Fitting a minibinder to human Hikeshi

The surface of human Hikeshi considered here is made of strands and loops, and mixes nonpolar side chains with acidic ones. The binder is a helical protein of 83 residues.

Target sequence: MFGCLVAGRLVQTAAQQVAEDKFVFDLPDYESINHVVVFMLGTIPFPEGMGGSVYFSYPDSNGMPVWQLLGFVTNGKPSAIFKISGLKSGEGSQHPFGAMNIVRTPSVAQIGISVELLDSMAQQTPVGNAAVSSVDSFTQFTQKMLDNFYNFASSFAVSQAQMTPSPSEMFIPANVVLKWYENFQRRLAQNPLFW

Starting binder: SPIQEEFEKLMEEARELFYEALELYEKGDKEEALRLFRKAAELYLKAAELAIKNNDPESYKRAIRYAEFAQKYAEIIQRRLEK

Predicted structure:
Amino acid sequence: MFGCLVAGRLVQTAAQQVAEDKFVFDLPDYESINHVVVFMLGTIPFPEGMGGSVYFSYPDSNGMPVWQLLGFVTNGKPSAIFKISGLKSGEGSQHPFGAMNIVRTPSVAQIGISVELLDSMAQQTPVGNAAVSSVDSFTQFTQKMLDNFYNFASSFAVSQAQMTPSPSEMFIPANVVLKWYENFQRRLAQNPLFW
Amino acid sequence: SPIQEEFEKLMEEARELFYEALELYEKGDKEEALRLFRKAAELYLKAAELAIKNNDPESYKRAIRYAEFAQKYAEIIQRRLEK
């Protein structure tokens, strides 16, 4: 249902489902991670009127979990990049994961995804946009570029559950990447802020 | 209490069906996935009835939320099968 990517690591696609509406990825050696990408894998959208709230959790100095709302993924925005490097000493926020049923070691952080009503999500404020205040035009541009590429490429792919264990059998038409590149450049040239 | 124990059993059974339905859908077995989402929703609704009998509004809200979630997935799959 979801994927999680950290630069220089293998993509994770096997989230631990801790409830019908809650999914967790483990992030070993989290202190070396600056950014994490969260995206939707499958062809099953969120139910109508729902989306995913994305949280980051790490142990505090007492070993207790600290949860922080990073942001959201939705049917209209199925992928997002989150900066976590500035959050590792931040304050916790209200969250739906509680202290229940999620086991971790002291050096492992977690990405939590909670499927929630869009109206409930709209009332939440992600931690660290102001506190990490280094969200700049580059980060926003990169997020828009990844969203655009993901949406384009996913229209030609099968879900990972439909792939064989052998990685060799899936094809993308050779010109898909070029078409995306040309379209994105044209739009950017017409409006550098279209993203 | 016996009612609470039956509630938790129904919730666990429904959860197992919901998980299995997700796996079947991802494997392309949409018709079997549809049946299991509907069955999970039915069990969640039965659990909600027990929460009423047990005067437990938080358990009721949780069971209803999960029933609605399973029903929304079934609706999505049904529409896709009709195309």

All structures and outcomes are computed rather than measured, and real binding may differ. Each mutant is compared with the parent sequence, the best design so far. Residues belong to the binder unless marked as the target's.

Problem: Does binding get better or worse with E58W, I76L and R80E?

Solution: Most likely neither, the predictions say. The binder finds no reliable placement with or without these helix 3 substitutions, so they are dropped.

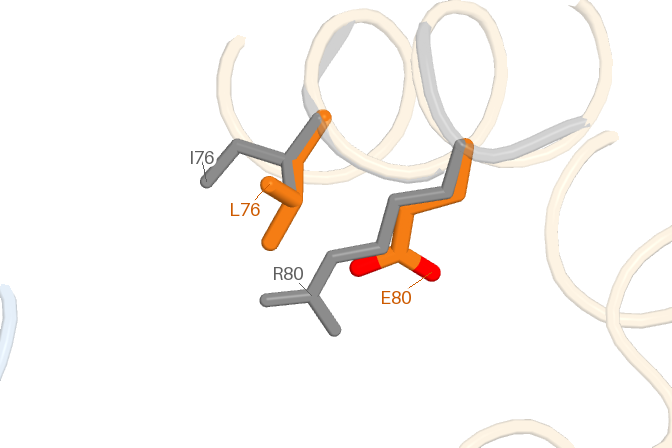
I76L and R80E, with old side chains gray and new ones orange; target residues, blue when shown, are too distant to appear. Dashes in these pictures mark polar contacts in a single prediction; the text follows the consensus of the predictions, so the two can differ.

Problem: What does M11R do to binding?

Solution: It leaves predicted binding just as poor. Trading methionine for a charged side chain in helix 1 still gives no dependable pose, and the parent sequence stays.

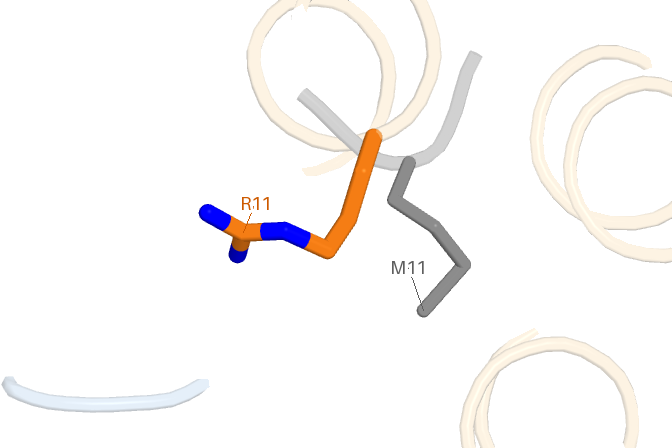
M11R, with no target residue close enough to draw.

Problem: After L45E, I52K and I76L, does the binder bind more or less avidly?

Solution: Far more avidly, as modelled. The binder now settles on the target, with L76 in helix 3 against target P45. E45 and K52 in helix 2 make no lasting contact, though replacing greasy side chains there may discourage competing poses. No substitution can be credited alone, and all three enter the parent sequence.

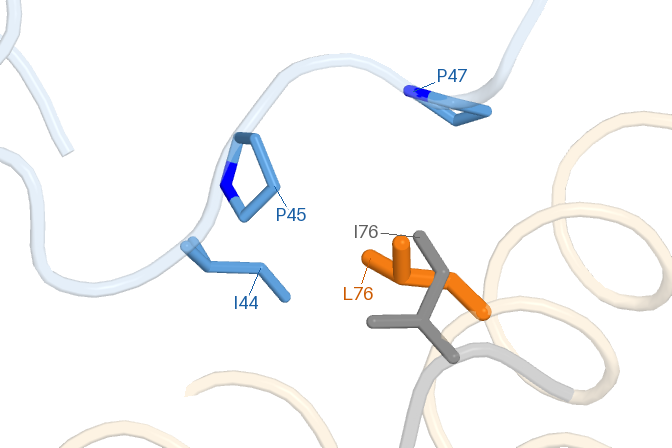
I76L with target I44, P45 and P47.

Problem: Might L22I make this a weaker binder?

Solution: Not weaker, just about equivalent in prediction. L22 in helix 1 rests against target I44, whereas isoleucine only grazes target M1 and I44. Y19 also leaves target A19, but new hydrogen bonds from E26 to target T43 may compensate. Leucine stays.

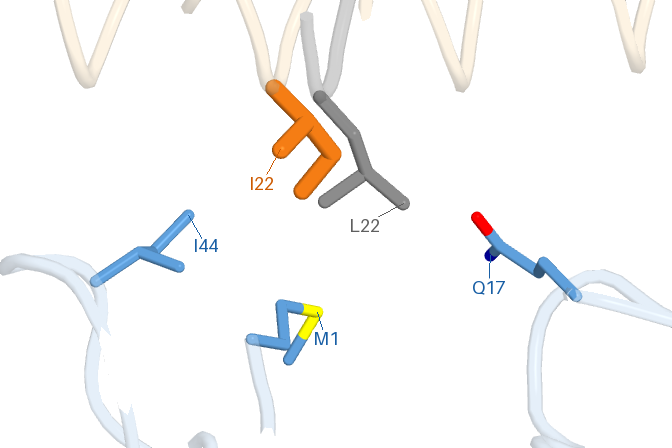
L22I with target M1, Q17 and I44.

Problem: How would F18Y change the interaction?

Solution: It is expected to weaken it greatly. F18 in helix 1 lies against target E20, and with tyrosine the pose becomes uncertain. Perhaps the added hydroxyl lacks room or a hydrogen-bond partner. Phenylalanine stays.

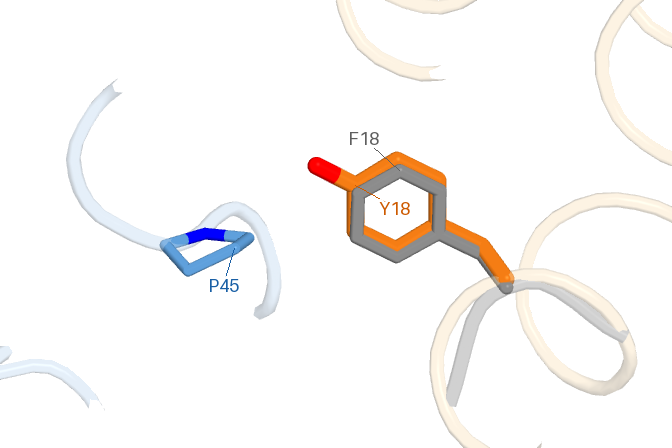
F18Y with target P45, the old binder overlaid on the new pose.

Problem: Is binding better or worse with Q71R, K72R and R80E?

Solution: Worse, by prediction, and none is kept. In the parent's helix 3, Q71 has no stable partner, K72 leans on target P47 and M50, and R80 on target P45. The mutant cannot be placed reliably. Arginine may fit that nonpolar patch less well than lysine's slender chain, but the effects are not separated.

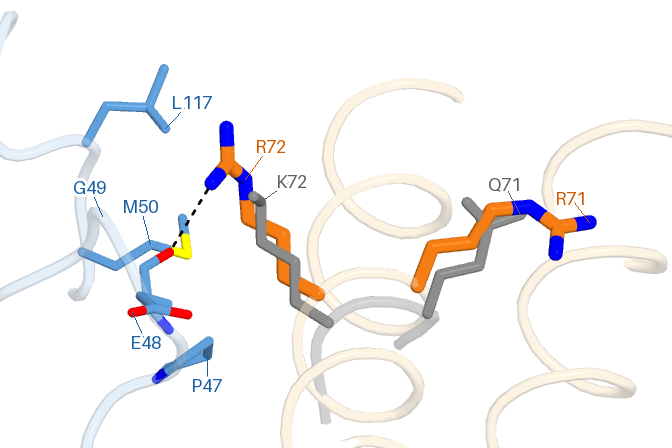
K72R and Q71R with target P47, E48, M50 and L117.

Problem: What effect does R80Q have on binding?

Solution: It greatly enhances predicted binding and joins the parent sequence. Position 80 gives up its contact with target P45, while Y25 moves against that proline and E26 touches and hydrogen-bonds to target T43. Removing the long, positive arginine may let helix 1 settle onto this loop.

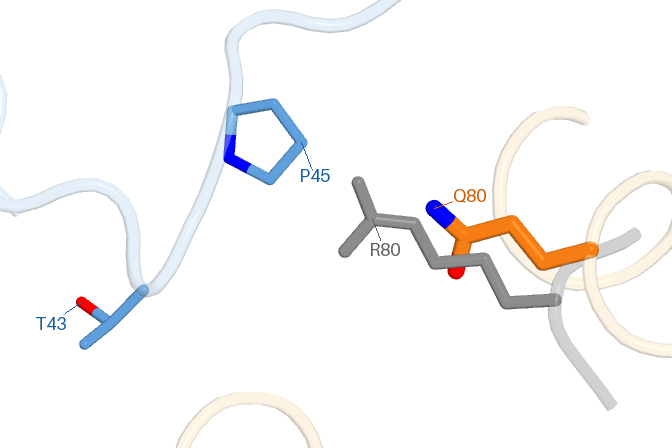
R80Q with target T43 and P45.

Problem: With Q71E and Q80E, is the target held more or less tightly?

Solution: Apparently neither; computed binding is about the same. Neither position engages the target steadily as amide or acid. L22 gains contact with target M1 and Y66 with target D21, while R65 loses its salt bridge to that aspartate. The parent sequence stands.

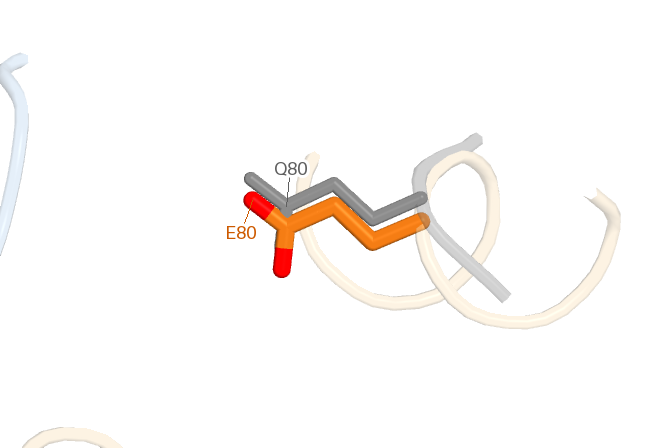
Q80E, with no target residue within drawing range.

Problem: Does R35E weaken the binder?

Solution: No, it is predicted to be roughly equivalent, and is not retained. This helix 2 position has no regular target partner with either charge. Y66 gains contact with target D21, while salt bridges from R65 to target D21 and R79 to target E48 disappear, suggesting that neither is essential.

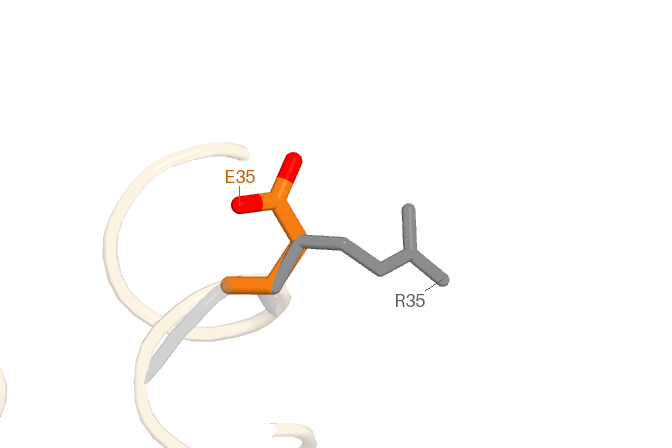
R35E, with no target residue near enough to show.

Problem: How would L76M alter the interaction?

Solution: It likely wouldn't change its modelled strength. Leucine now only brushes target P45, F46 and P47, whereas flexible methionine nestles against the first of these. Y66 gains packing and a hydrogen bond with target D21, but E26 loses packing with target T43, and R79 its bridge to target E48. These shifts may cancel, and leucine stays.

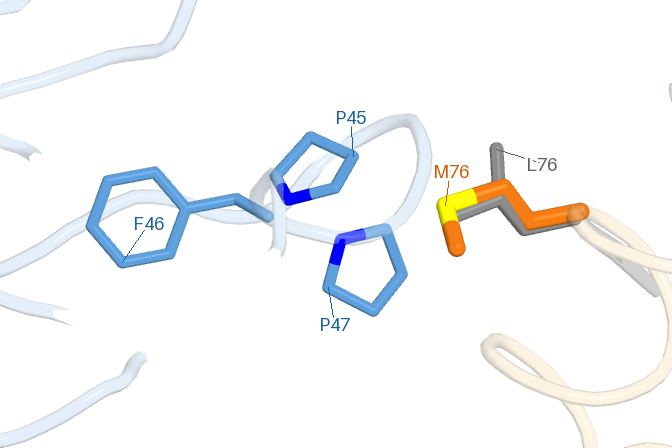
L76M with target P45, F46 and P47.

Problem: Do R35E and E68L make binding worse or better?

Solution: Better, according to the prediction, and both are carried forward. Since R35E alone changes little, E68L in helix 3 probably supplies the gain, alone or in combination. Neither position touches the target consistently before or after, so the contacts do not explain it.

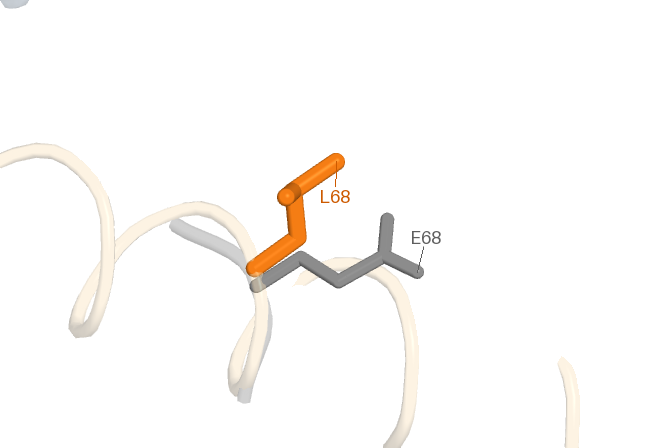
E68L, with no target residue close enough to appear.

Problem: What do L22W, E26D, Y73W and L76I do to binding?

Solution: They severely impair predicted binding and are discarded. In the parent sequence, L22 and E26 meet target I44, E26 hydrogen-bonds to target T43, and L76 skims the same loop. Y73 covers target I44 and P47 and hydrogen-bonds to the backbone of target P45. No trustworthy pose survives. Tryptophans may crowd the loop and aspartate may fall short, but no single cause is isolated.

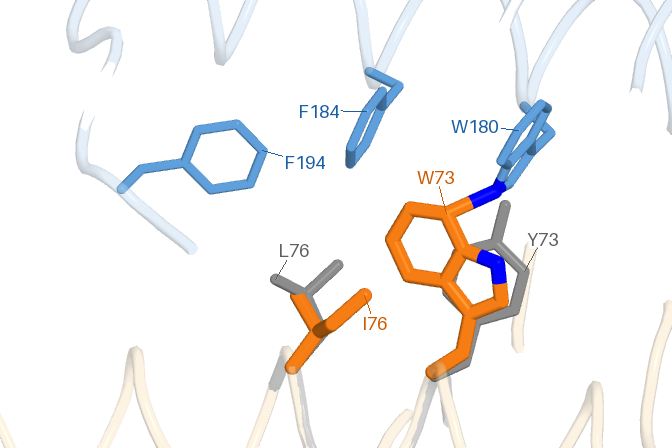
Y73W and L76I with target W180, F184 and F194, the old binder overlaid on the new pose.

Problem: After E23R, K30R, N54A, L76M and Q80E, is binding more or less avid?

Solution: Slightly more avid, the prediction suggests, and all five enter the parent sequence. Only M76 contacts the target steadily, replacing leucine's glancing touch with packing against target P45. Yet L76M alone makes little difference in an earlier parent, so the source of this small gain is unclear.

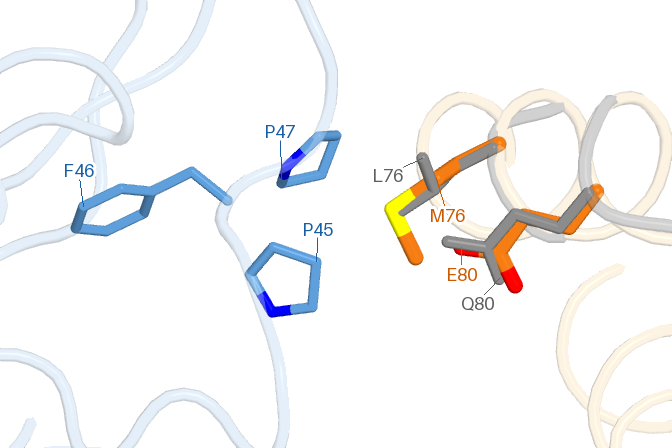
L76M and Q80E with target P45, F46 and P47.

Problem: Would F18R give a weaker or a stronger binder?

Solution: A far weaker one, by prediction. The ring of F18 rests on target E20, and with arginine the binder has no reliable placement, even though a positive charge might seem a natural partner for that glutamate. Taken with F18Y, this suggests that the site suits a nonpolar ring better than a longer, more polar side chain. Phenylalanine stays.

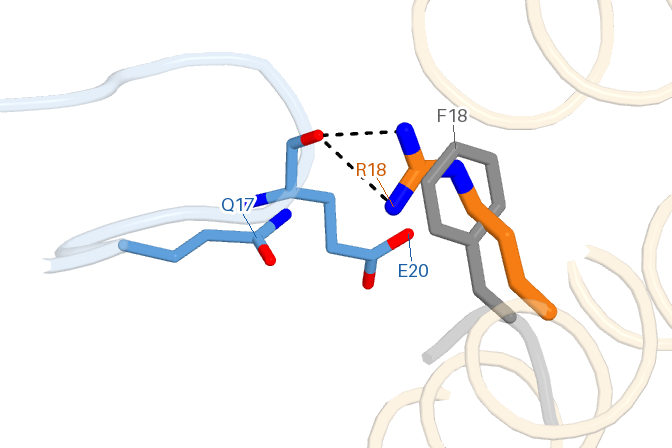
F18R with target Q17 and E20.

Problem: How would Y19N change the interaction?

Solution: It would leave it about as strong, as computed. The tyrosine in helix 1 spans target Q17, A19 and E20, while the smaller asparagine hydrogen-bonds to target Q17. Salt bridges from R15 to target E20 and R65 to target D21 vanish, but so does R65's close approach to the like-charged target K22. The exchanges may balance, and tyrosine stays.

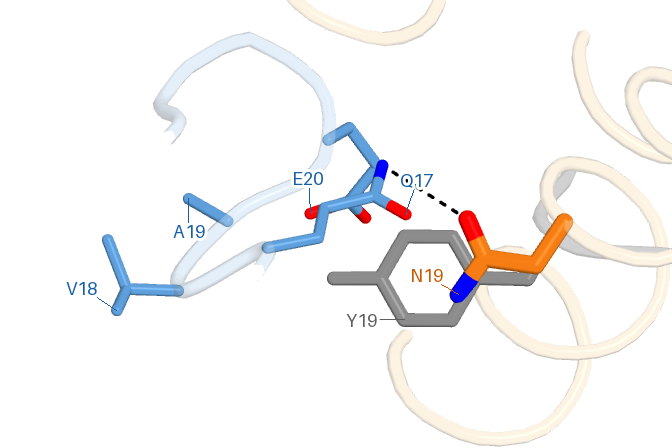
Y19N with target Q17, V18, A19 and E20.

The best design overall carries E23R, K30R, R35E, L45E, I52K, N54A, E68L, I76M and R80E. It has a confidently modelled interface and is predicted to bind far better than the start.

Final binder: SPIQEEFEKLMEEARELFYEALRLYEKGDREEALELFRKAAELYEKAAELAKKANDPESYKRAIRYALFAQKYAEMIQRELEK

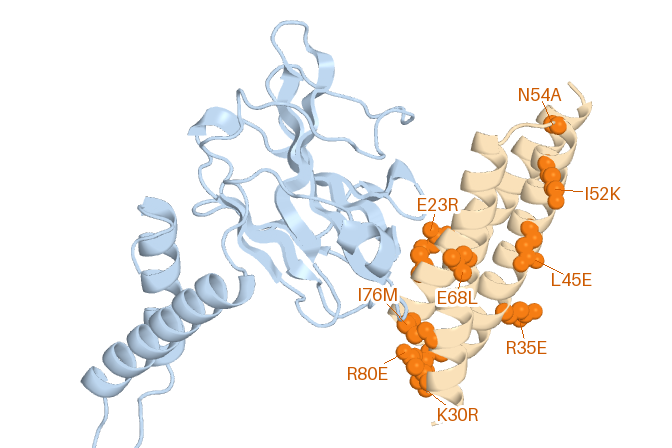
The final complex, with the target pale blue, the binder pale orange and side chains that differ from the start as orange spheres.

The predictions favor nonpolar and aromatic side chains around the target's I44, P45 and P47, supplied by L22, Y25, F69, Y73 and M76, with hydrogen bonds from E26 and Y73 to the same loop. K72 and F69 cover target M50, and in the final design L68 reaches target L117. At target E20, they favor phenylalanine at position 18, accompanied by a hydrogen bond from Y44.

Position 19 and the salt bridges appear more forgiving, and position 80 seems best served by glutamine or glutamate. The predictions argue against tyrosine or arginine at position 18, against tryptophans at 22 and 73 combined with D26 and I76, and, more tentatively, against arginines at 71 and 72.